Mutating a minibinder against a bacterial KTSC domain

The binder covered a surface of its target, a bacterial KTSC domain-containing protein, that comprised a patch of aromatic side chains, a short loop near the N terminus, and a loop running into the C-terminal strand. Every structure and every gain or loss in binding described here came from computation, and none was checked by experiment.

Target sequence: MSERVRVQSSNLDWVEYDSETEQLTIGFKDASVYRYDHVPAAIYDGLLRAASHGGYFSSHIKTVYHFAKVR

Starting minibinder, 83 residues: MIKLYRVVLEASTFTKTAELEADEEISQYGDIAYSALRKKGIFLDESLLTGKAEKEGNKVIVKIYNIKNEKIPIIIATIEVIQ

The predicted pose of the binder on its target:
């Protein structure tokens, strides 16, 4: 079971990571929701620890992992 | 910041080009590609689609797949900011 974590960002609203499936789900400020597949835990940890969550997403996730628009 | 994008949409049955505005910081490349498809009269159920965006120079290539077959893209969108 994974939990949503709210983040402070101009773009991201919340993140949710399931370490068993390696799926990272991100809710954006415009209410859209994307799921990213095969995301290593280290990438999720980096996203949480980044000074800029949006910057980290753009450089390490947005153009790297397979996505599905969930909402 | 709102930017003007050019999107070249390529499928087995068509090639179409759309221009659209989107917020550079907020918009996902999947959303830009899906919006371009709608603008060109191609209406797909986005919940049945998956994709992968990859940078290629100053362009972003979005390969769009049917969720039932993620091996062969059904549409390739080439996205570029135009100023």
């Amino acid at each position: 079971m994974s939990e949503r974590v709210r983040v402070q960002s101009s773009n991201l609203d919340w993140v949710e990571y399931d370490s068993e499936t390696e799926q990272l789900t991100i809710g954006f400020k415009d209410a859209s929701v994307y799921r990213y597949d095969h995301v290593p835990a280290a990438i999720y940890d980096g996203l949480l620890r980044a000074a800029s969550h949006g910057g980290y997403f753009s450089s390490h996730i947005k153009t790297v992992y397979h996505f599905a628009k969930v909402r | 910041m709102i930017k003007l994008y050019r999107v070249v949409l390529e499928a087995s049955t068509f090639t179409k080009t759309a221009e659209l505005e989107a917020d550079e910081e907020i918009s996902q490349y999947g959303d830009i590609a899906y919006s371009a498809l709608r603008k060109k009269g191609i209406f797909l159920d986005e919940s049945l689609l998956t994709g992968k965006a990859e940078k290629e120079g100053n362009k972003v290539i979005v390969k769009i797949y049917n969720i039932k077959n993620e091996k062969i893209p059904i549409i390739i969108a080439t996205i570029e900011v135009i100023q």

At the start, binder Q28 lay against the aromatic patch, formed by target F28, Y34 and F57. The binder's first helix reached target Y34, K62, T63 and K69, and its third strand ran alongside target T63 to F67. This design served as the running best until a variant improved on it.

Trial 1 combined Q28->F and K55->G. Binder Q28 had reached from a loop to the aromatic patch, and K55, on the third strand, had rested against target T63. By the model's reckoning, the variant was a far weaker binder than the running best. It could not be placed reliably on the target. A rigid ring may have crowded the patch, or glycine may have loosened the strand.

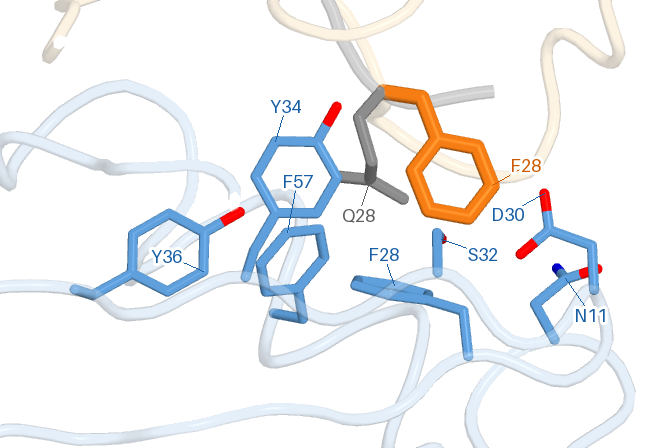
Binder Q28->F, with the old side chain in gray, the new one in orange, and target residues including F28, Y34 and F57 in blue. Dashes in these pictures mark polar contacts in a single prediction; a bond that most other predictions lack is treated as absent in the text.

Trial 2 paired Q28->M, again at the aromatic patch, with K52->E, replacing a third-strand lysine that had leaned on target H66. With these installed, the design was predicted to be a far inferior binder. No dependable binding geometry emerged. Methionine is flexible but lacks glutamine's polar amide, and the K52 mutation reversed a charge, so either could have been responsible.

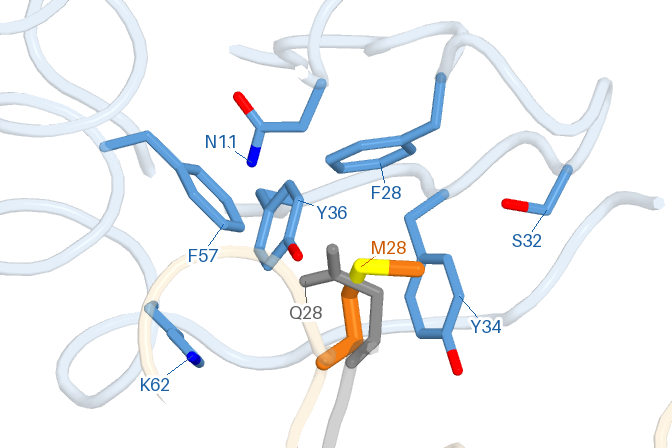
Binder Q28->M among target residues including F28, Y34, Y36 and F57.

Trial 3 made S47->R and G51->Q. Binder S47, in a loop, had only grazed target K69, while G51 had hydrogen-bonded backbone to backbone with target F67. Bearing these substitutions, the binder was expected to bind much less strongly. Its position became uncertain. A side chain at binder position 51 might have obstructed the close approach of the two strands, although the arginine could also have contributed.

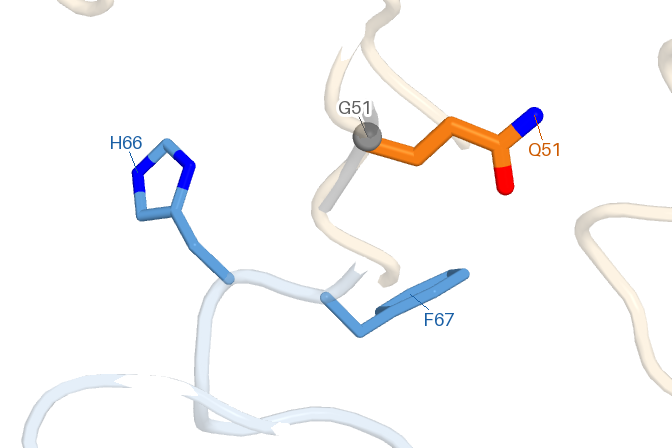
Binder G51->Q beside target H66 and F67.

Trial 4 introduced Y34->V and E70->A. The binder's own Y34, on the first helix, had lain against target K69, and its loop residue E70 had hydrogen-bonded to target H66. The short version of the prediction: likely better binding. Neither new residue kept a steady hold on the target, and binder D31 lost its backbone hydrogen bond to target Y34, so the contacts did not explain the gain. Both mutations were carried forward.

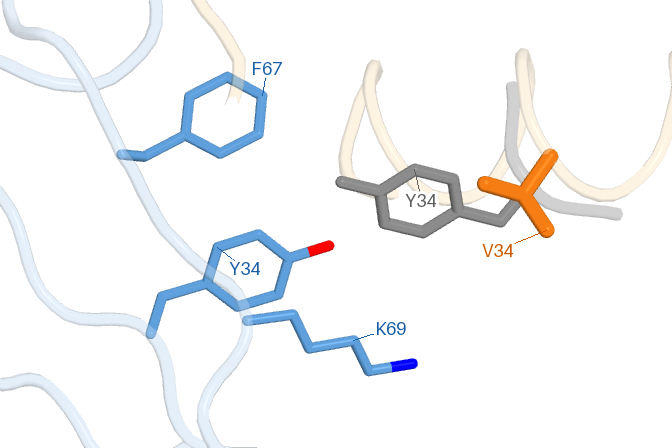
Binder Y34->V with target Y34, F67 and K69.

Trial 5 tested E25->K and E54->F. Binder E25, in a loop, had brushed target N11 and K62, and E54, on the third strand, had brushed target T63. The model judged this variant a weaker binder than the running best. The new side chains were just as peripheral, leaving no explanation in the contacts. The shift toward positive charge may have been unfavorable near target K62.

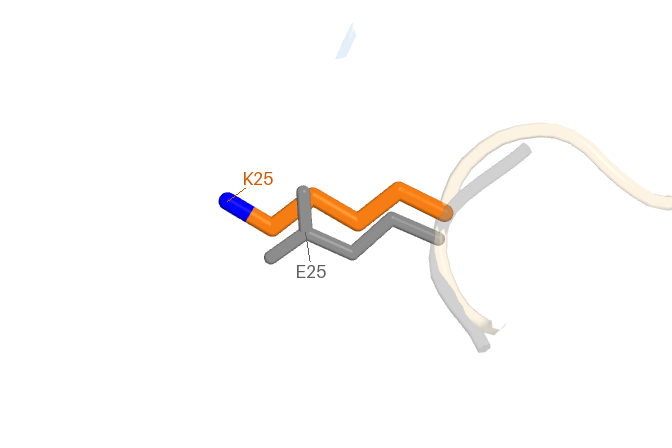
Binder E25->K, with no target residue near enough to be drawn.

Trial 6 brought two loop mutations, E24->D and A70->E. Binder E24 had made glancing contact with target K62, and A70 had no regular partner. With the pair installed, the design was predicted to be a superior binder, and it became the running best. D24 made no lasting contact, while the restored E70 settled against target H66. An acid beside histidine plausibly helped, which hinted that the gain in trial 4 had not depended on removing it.

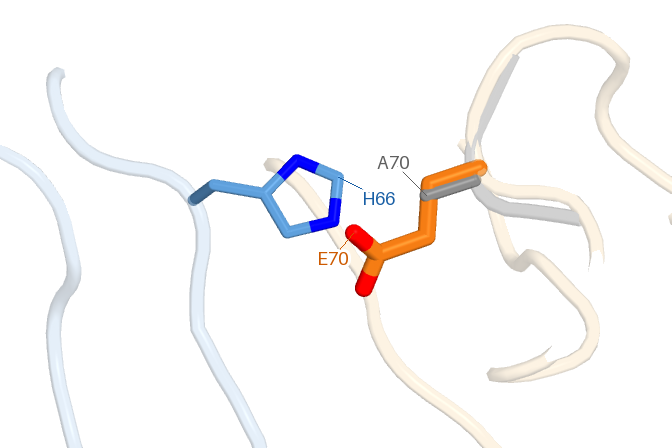
Binder A70->E next to target H66.

Trial 7 enlarged two third-strand residues through G51->A and A53->V. Binder G51 had paired with the backbone of target F67, and A53 had sat against target T63. So substituted, the binder was computed to bind far less strongly. The model found no convincing arrangement for the complex. The strand may have run too close to the target to accept extra bulk at one or both positions.

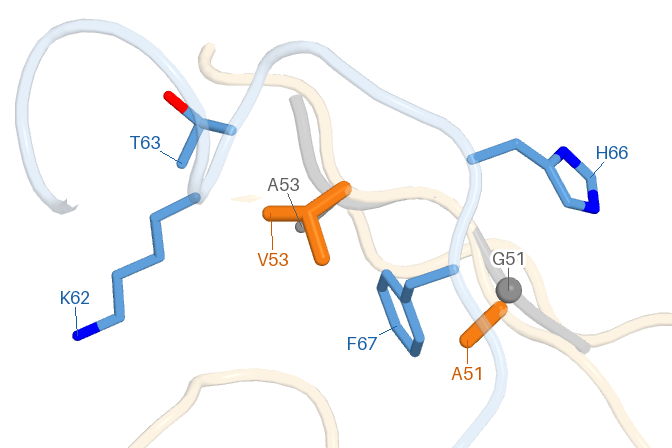
Binder G51->A and A53->V, overlaid on the earlier design's pose, with target K62, T63, H66 and F67.

Trial 8 combined T50->S with A53->V. Binder T50 had hydrogen-bonded to target H66, and the methyl group of A53 had met target T63. The forecast in brief: likely much worse binding. The binding mode was unresolved. Serine retains a hydroxyl, so the branched valine, shared with trial 7, seemed the likelier cause.

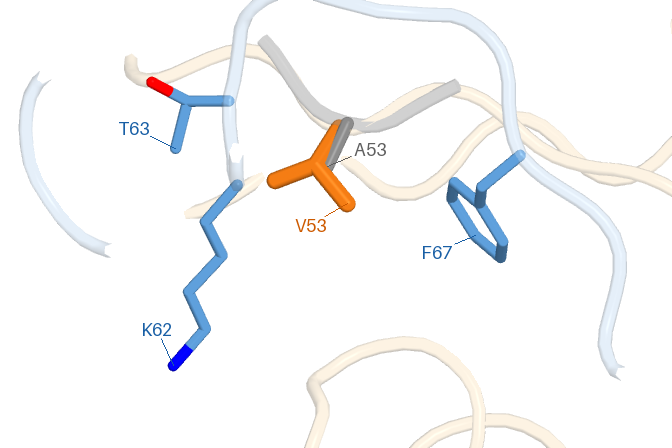
Binder A53->V near target K62, T63 and F67.

Trial 9 replaced two binder tyrosines through Y29->A and Y65->L. Y29, on the first helix, had covered target K62 and T63, and binder Y65, on the fourth strand, had touched target H66. By the model's estimate, this was a far weaker binder than the running best. It had no trustworthy placement. Aromatic rings offer broad surfaces to lysine chains and histidine rings, and losing either tyrosine could have undermined the fit.

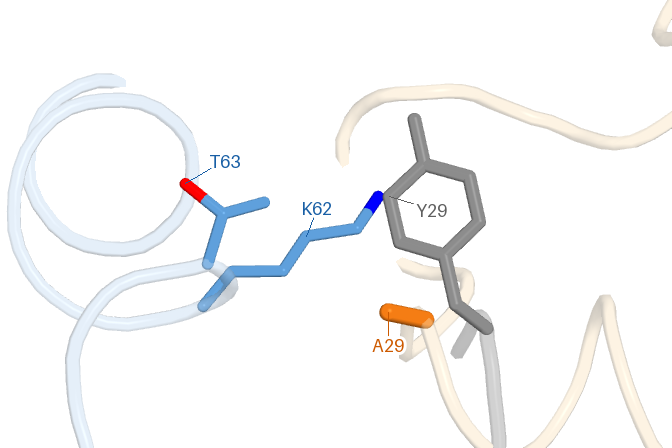
Binder Y29->A beside target K62 and T63.

Trial 10 made Q28->Y and D31->W. Binder Q28 had occupied the aromatic patch, while D31, on the first helix, had formed a hydrogen bond with target Y34 and a salt bridge with target K69. With both rings installed, the design was expected to prove a greatly inferior binder. The complex was poorly defined. Tryptophan could not reproduce the salt bridge, and both replacements may have been too large.

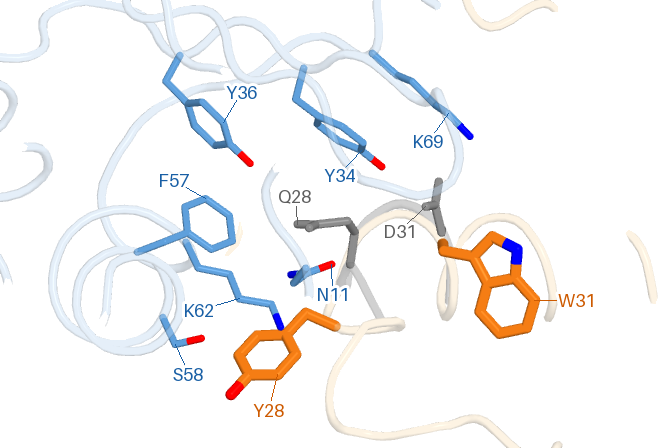
Binder Q28->Y and D31->W, overlaid on the earlier design's pose, with target residues including Y34, F57 and K69.

Trial 11 placed adjacent aspartates on the third strand with A53->D and E54->D. Binder A53 had rested on target T63, which E54 had scarcely reached. Bearing these mutations, the binder was predicted to hold the target far less strongly. No reliable bound structure was obtained. Burying a charge at position 53 may have been costly, and aspartate is also a poor strand former.

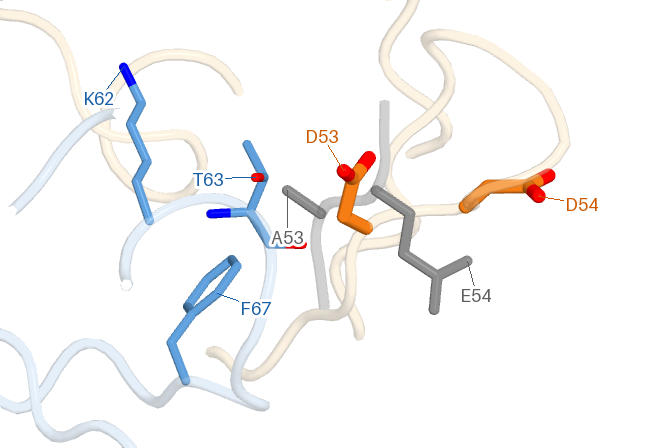
Binder A53->D and E54->D with target K62, T63 and F67.

Trial 12 tested L49->S and Y65->F. Binder L49, on the third strand, had skimmed target A68, and binder Y65 had lain against target H66. The short version from the model: likely far worse binding. Where the binder sat was left in doubt. Leucine may have supported the binder's own fold, or the tyrosine hydroxyl may have mattered, but the trial could not separate these possibilities.

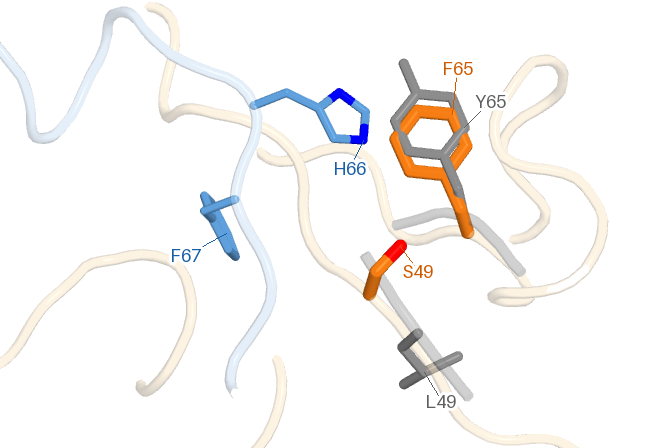
Binder L49->S and Y65->F, overlaid on the earlier design's pose, with target H66 and F67.

Trial 13 joined Q28->D to A53->V, altering the binder's contacts with the aromatic patch and target T63, respectively. The model reckoned the variant a much weaker binder than the running best. It yielded no credible docking. A short, charged aspartate probably suited the aromatic patch poorly, but the valine had already accompanied large losses and might have sufficed.

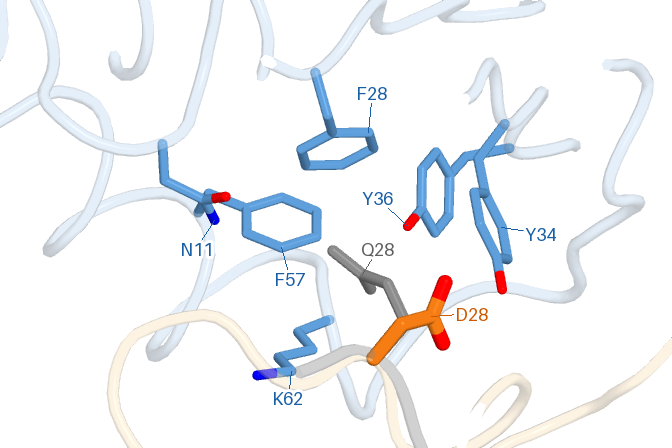
Binder Q28->D, overlaid on the earlier design's pose, with target residues including F28, Y34 and F57.

Trial 14 introduced I26->K and T50->S. Binder I26, in a loop, had touched target N11, and T50 had hydrogen-bonded to target H66. With these in place, the design was modelled as a superior binder, and it became the running best. K26 reached target S10 as well as N11. S50 kept its hydrogen bond and also nestled against target H66, to which binder E70 regained a hydrogen bond. A long, polar lysine may have suited the target's polar loop, and the smaller serine may have eased the fit around the histidine, though neither could be credited alone. The tolerance of serine here also pointed toward A53->V as the problem in trial 8.

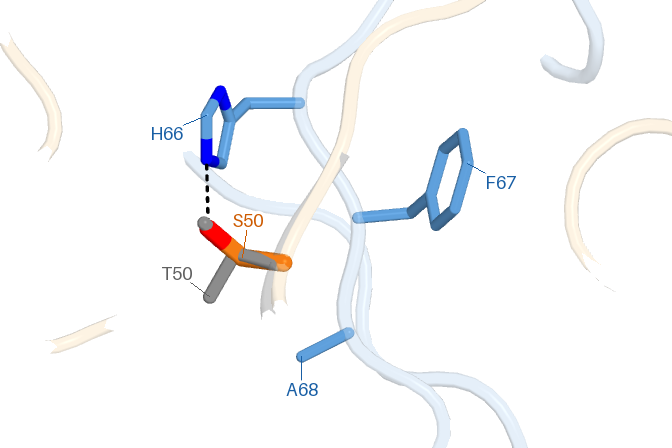
Binder T50->S beside target H66, F67 and A68.

Trial 15 combined Q28->D and G51->A. Binder Q28 had still faced the aromatic patch, and G51 had still paired with target F67. Carrying both substitutions, the binder was expected to bind much less strongly. Its orientation could not be established. Each mutation had appeared in an earlier large loss, consistent with a need for glutamine, glycine or both.

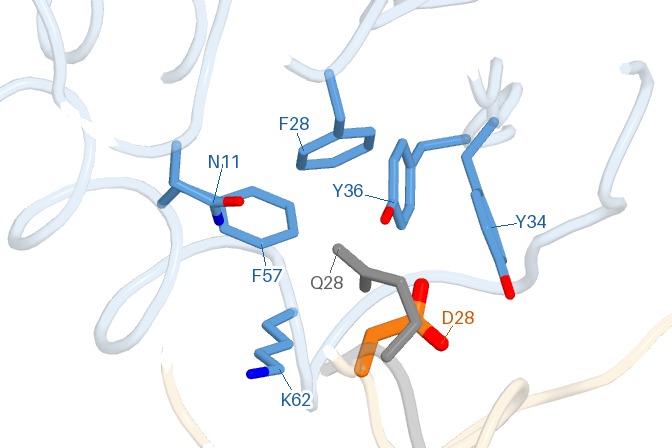
Binder Q28->D, superimposed on the earlier design's pose, near target residues including F28, Y34, Y36 and F57.

Trial 16 made Y29->N and K52->R. Binder Y29 had spanned target K62 and T63, and K52 had leaned on target H66. The prediction in short: likely worse binding. R52 stayed against H66 and added a hydrogen bond to the backbone of target V64, and binder D31 recovered its backbone bond to target Y34. However, N29 hardly reached the tyrosine's former partners, and binder K55 came away from target T63. The lost packing apparently outweighed the added hydrogen bonds.

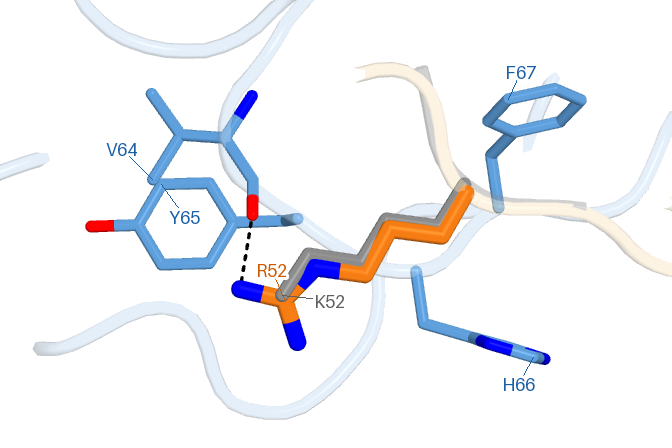
Binder K52->R with target V64, Y65, H66 and F67.

Trial 17 changed the first helix through Y29->E and G30->L. Binder Y29 had covered target K62 and T63, while G30 had made only faint contact with target Y34 and F67. By the model's account, the variant was a far weaker binder than the running best. E29 formed a salt bridge with target K62, and L30 pressed against target Y34, F67 and K69. Binder S50 gained contact with target A68, but binder S50, Y65 and E70 all lost their packing around target H66. Leucine may have levered the binder out of position, compounding the loss of the tyrosine ring.

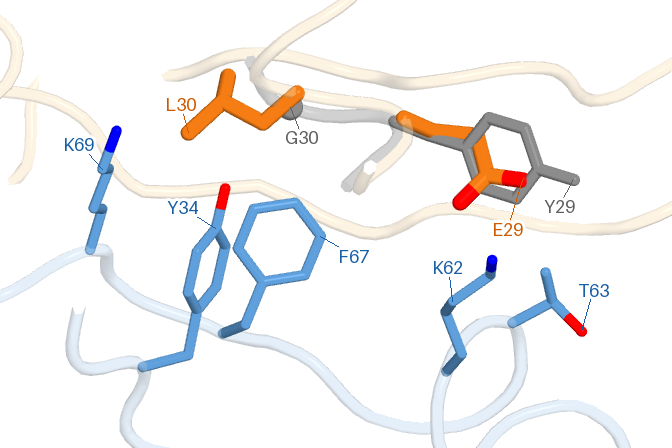
Binder Y29->E and G30->L with target Y34, K62, T63, F67 and K69.

Trial 18 paired G30->V with K52->R. Binder G30 had been just within reach of target Y34 and F67, and K52 had rested on target H66. Bearing this pair, the binder was predicted to bind less strongly. V30 met target Y34 and F67, and R52 again touched target H66 and bonded to the V64 backbone. Binder L49 gained packing and a backbone hydrogen bond with target K69. Binder S50 gained contact with target A68 but lost both its hydrogen bond and its packing with H66, and binder Y65 also left that histidine. As in trial 17, bulk at position 30 seemed to shift the interface at the expense of target H66.

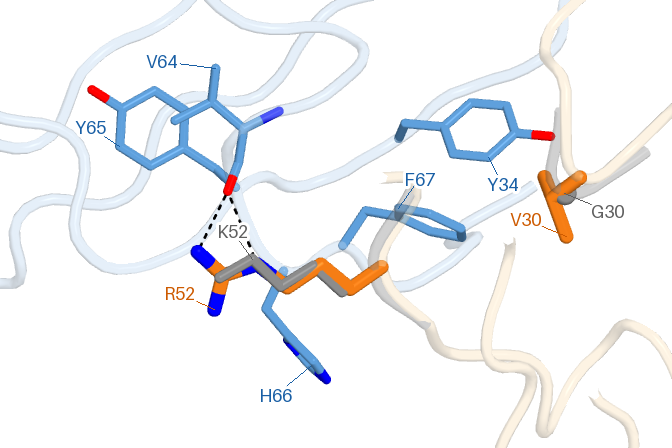
Binder G30->V and K52->R with target Y34, V64, Y65, H66 and F67.

The best design overall came from trial 14 and was predicted to bind far better than the start. It carried E24->D, I26->K, Y34->V and T50->S, with position 70 back at its original glutamate.

Final minibinder: MIKLYRVVLEASTFTKTAELEADDEKSQYGDIAVSALRKKGIFLDESLLSGKAEKEGNKVIVKIYNIKNEKIPIIIATIEVIQ

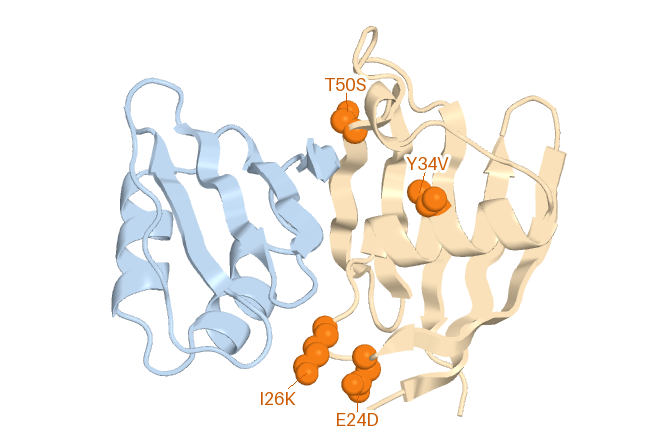
The whole final complex, with the target in pale blue, the binder in pale orange, and side chains that differ from the start as orange spheres.

Taken together, the predictions favored a binder that laid a strand closely along target T63 to F67, with glycine at binder position 51 for backbone pairing and alanine at 53 against target T63. They favored surrounding target H66 with a small hydroxyl side chain at binder position 50, lysine at 52, tyrosine at 65 and glutamate at 70. Elsewhere on the binder, the preferred residues were a neutral glutamine at 28 on the aromatic patch, tyrosine at 29 across target K62 and T63, aspartate at 31 for target Y34 and K69, and lysine at 26 beside target S10 and N11. Because the mutations came in pairs, these individual preferences remained inferences.

The predictions disfavored variants that added bulk at binder positions 30, 51 or 53, put an aromatic, methionine or aspartate side chain at 28, or gave up the tyrosines at 29 or 65. Extra hydrogen bonds or a new salt bridge did not improve predicted binding when they came at the cost of packing around target T63 or H66.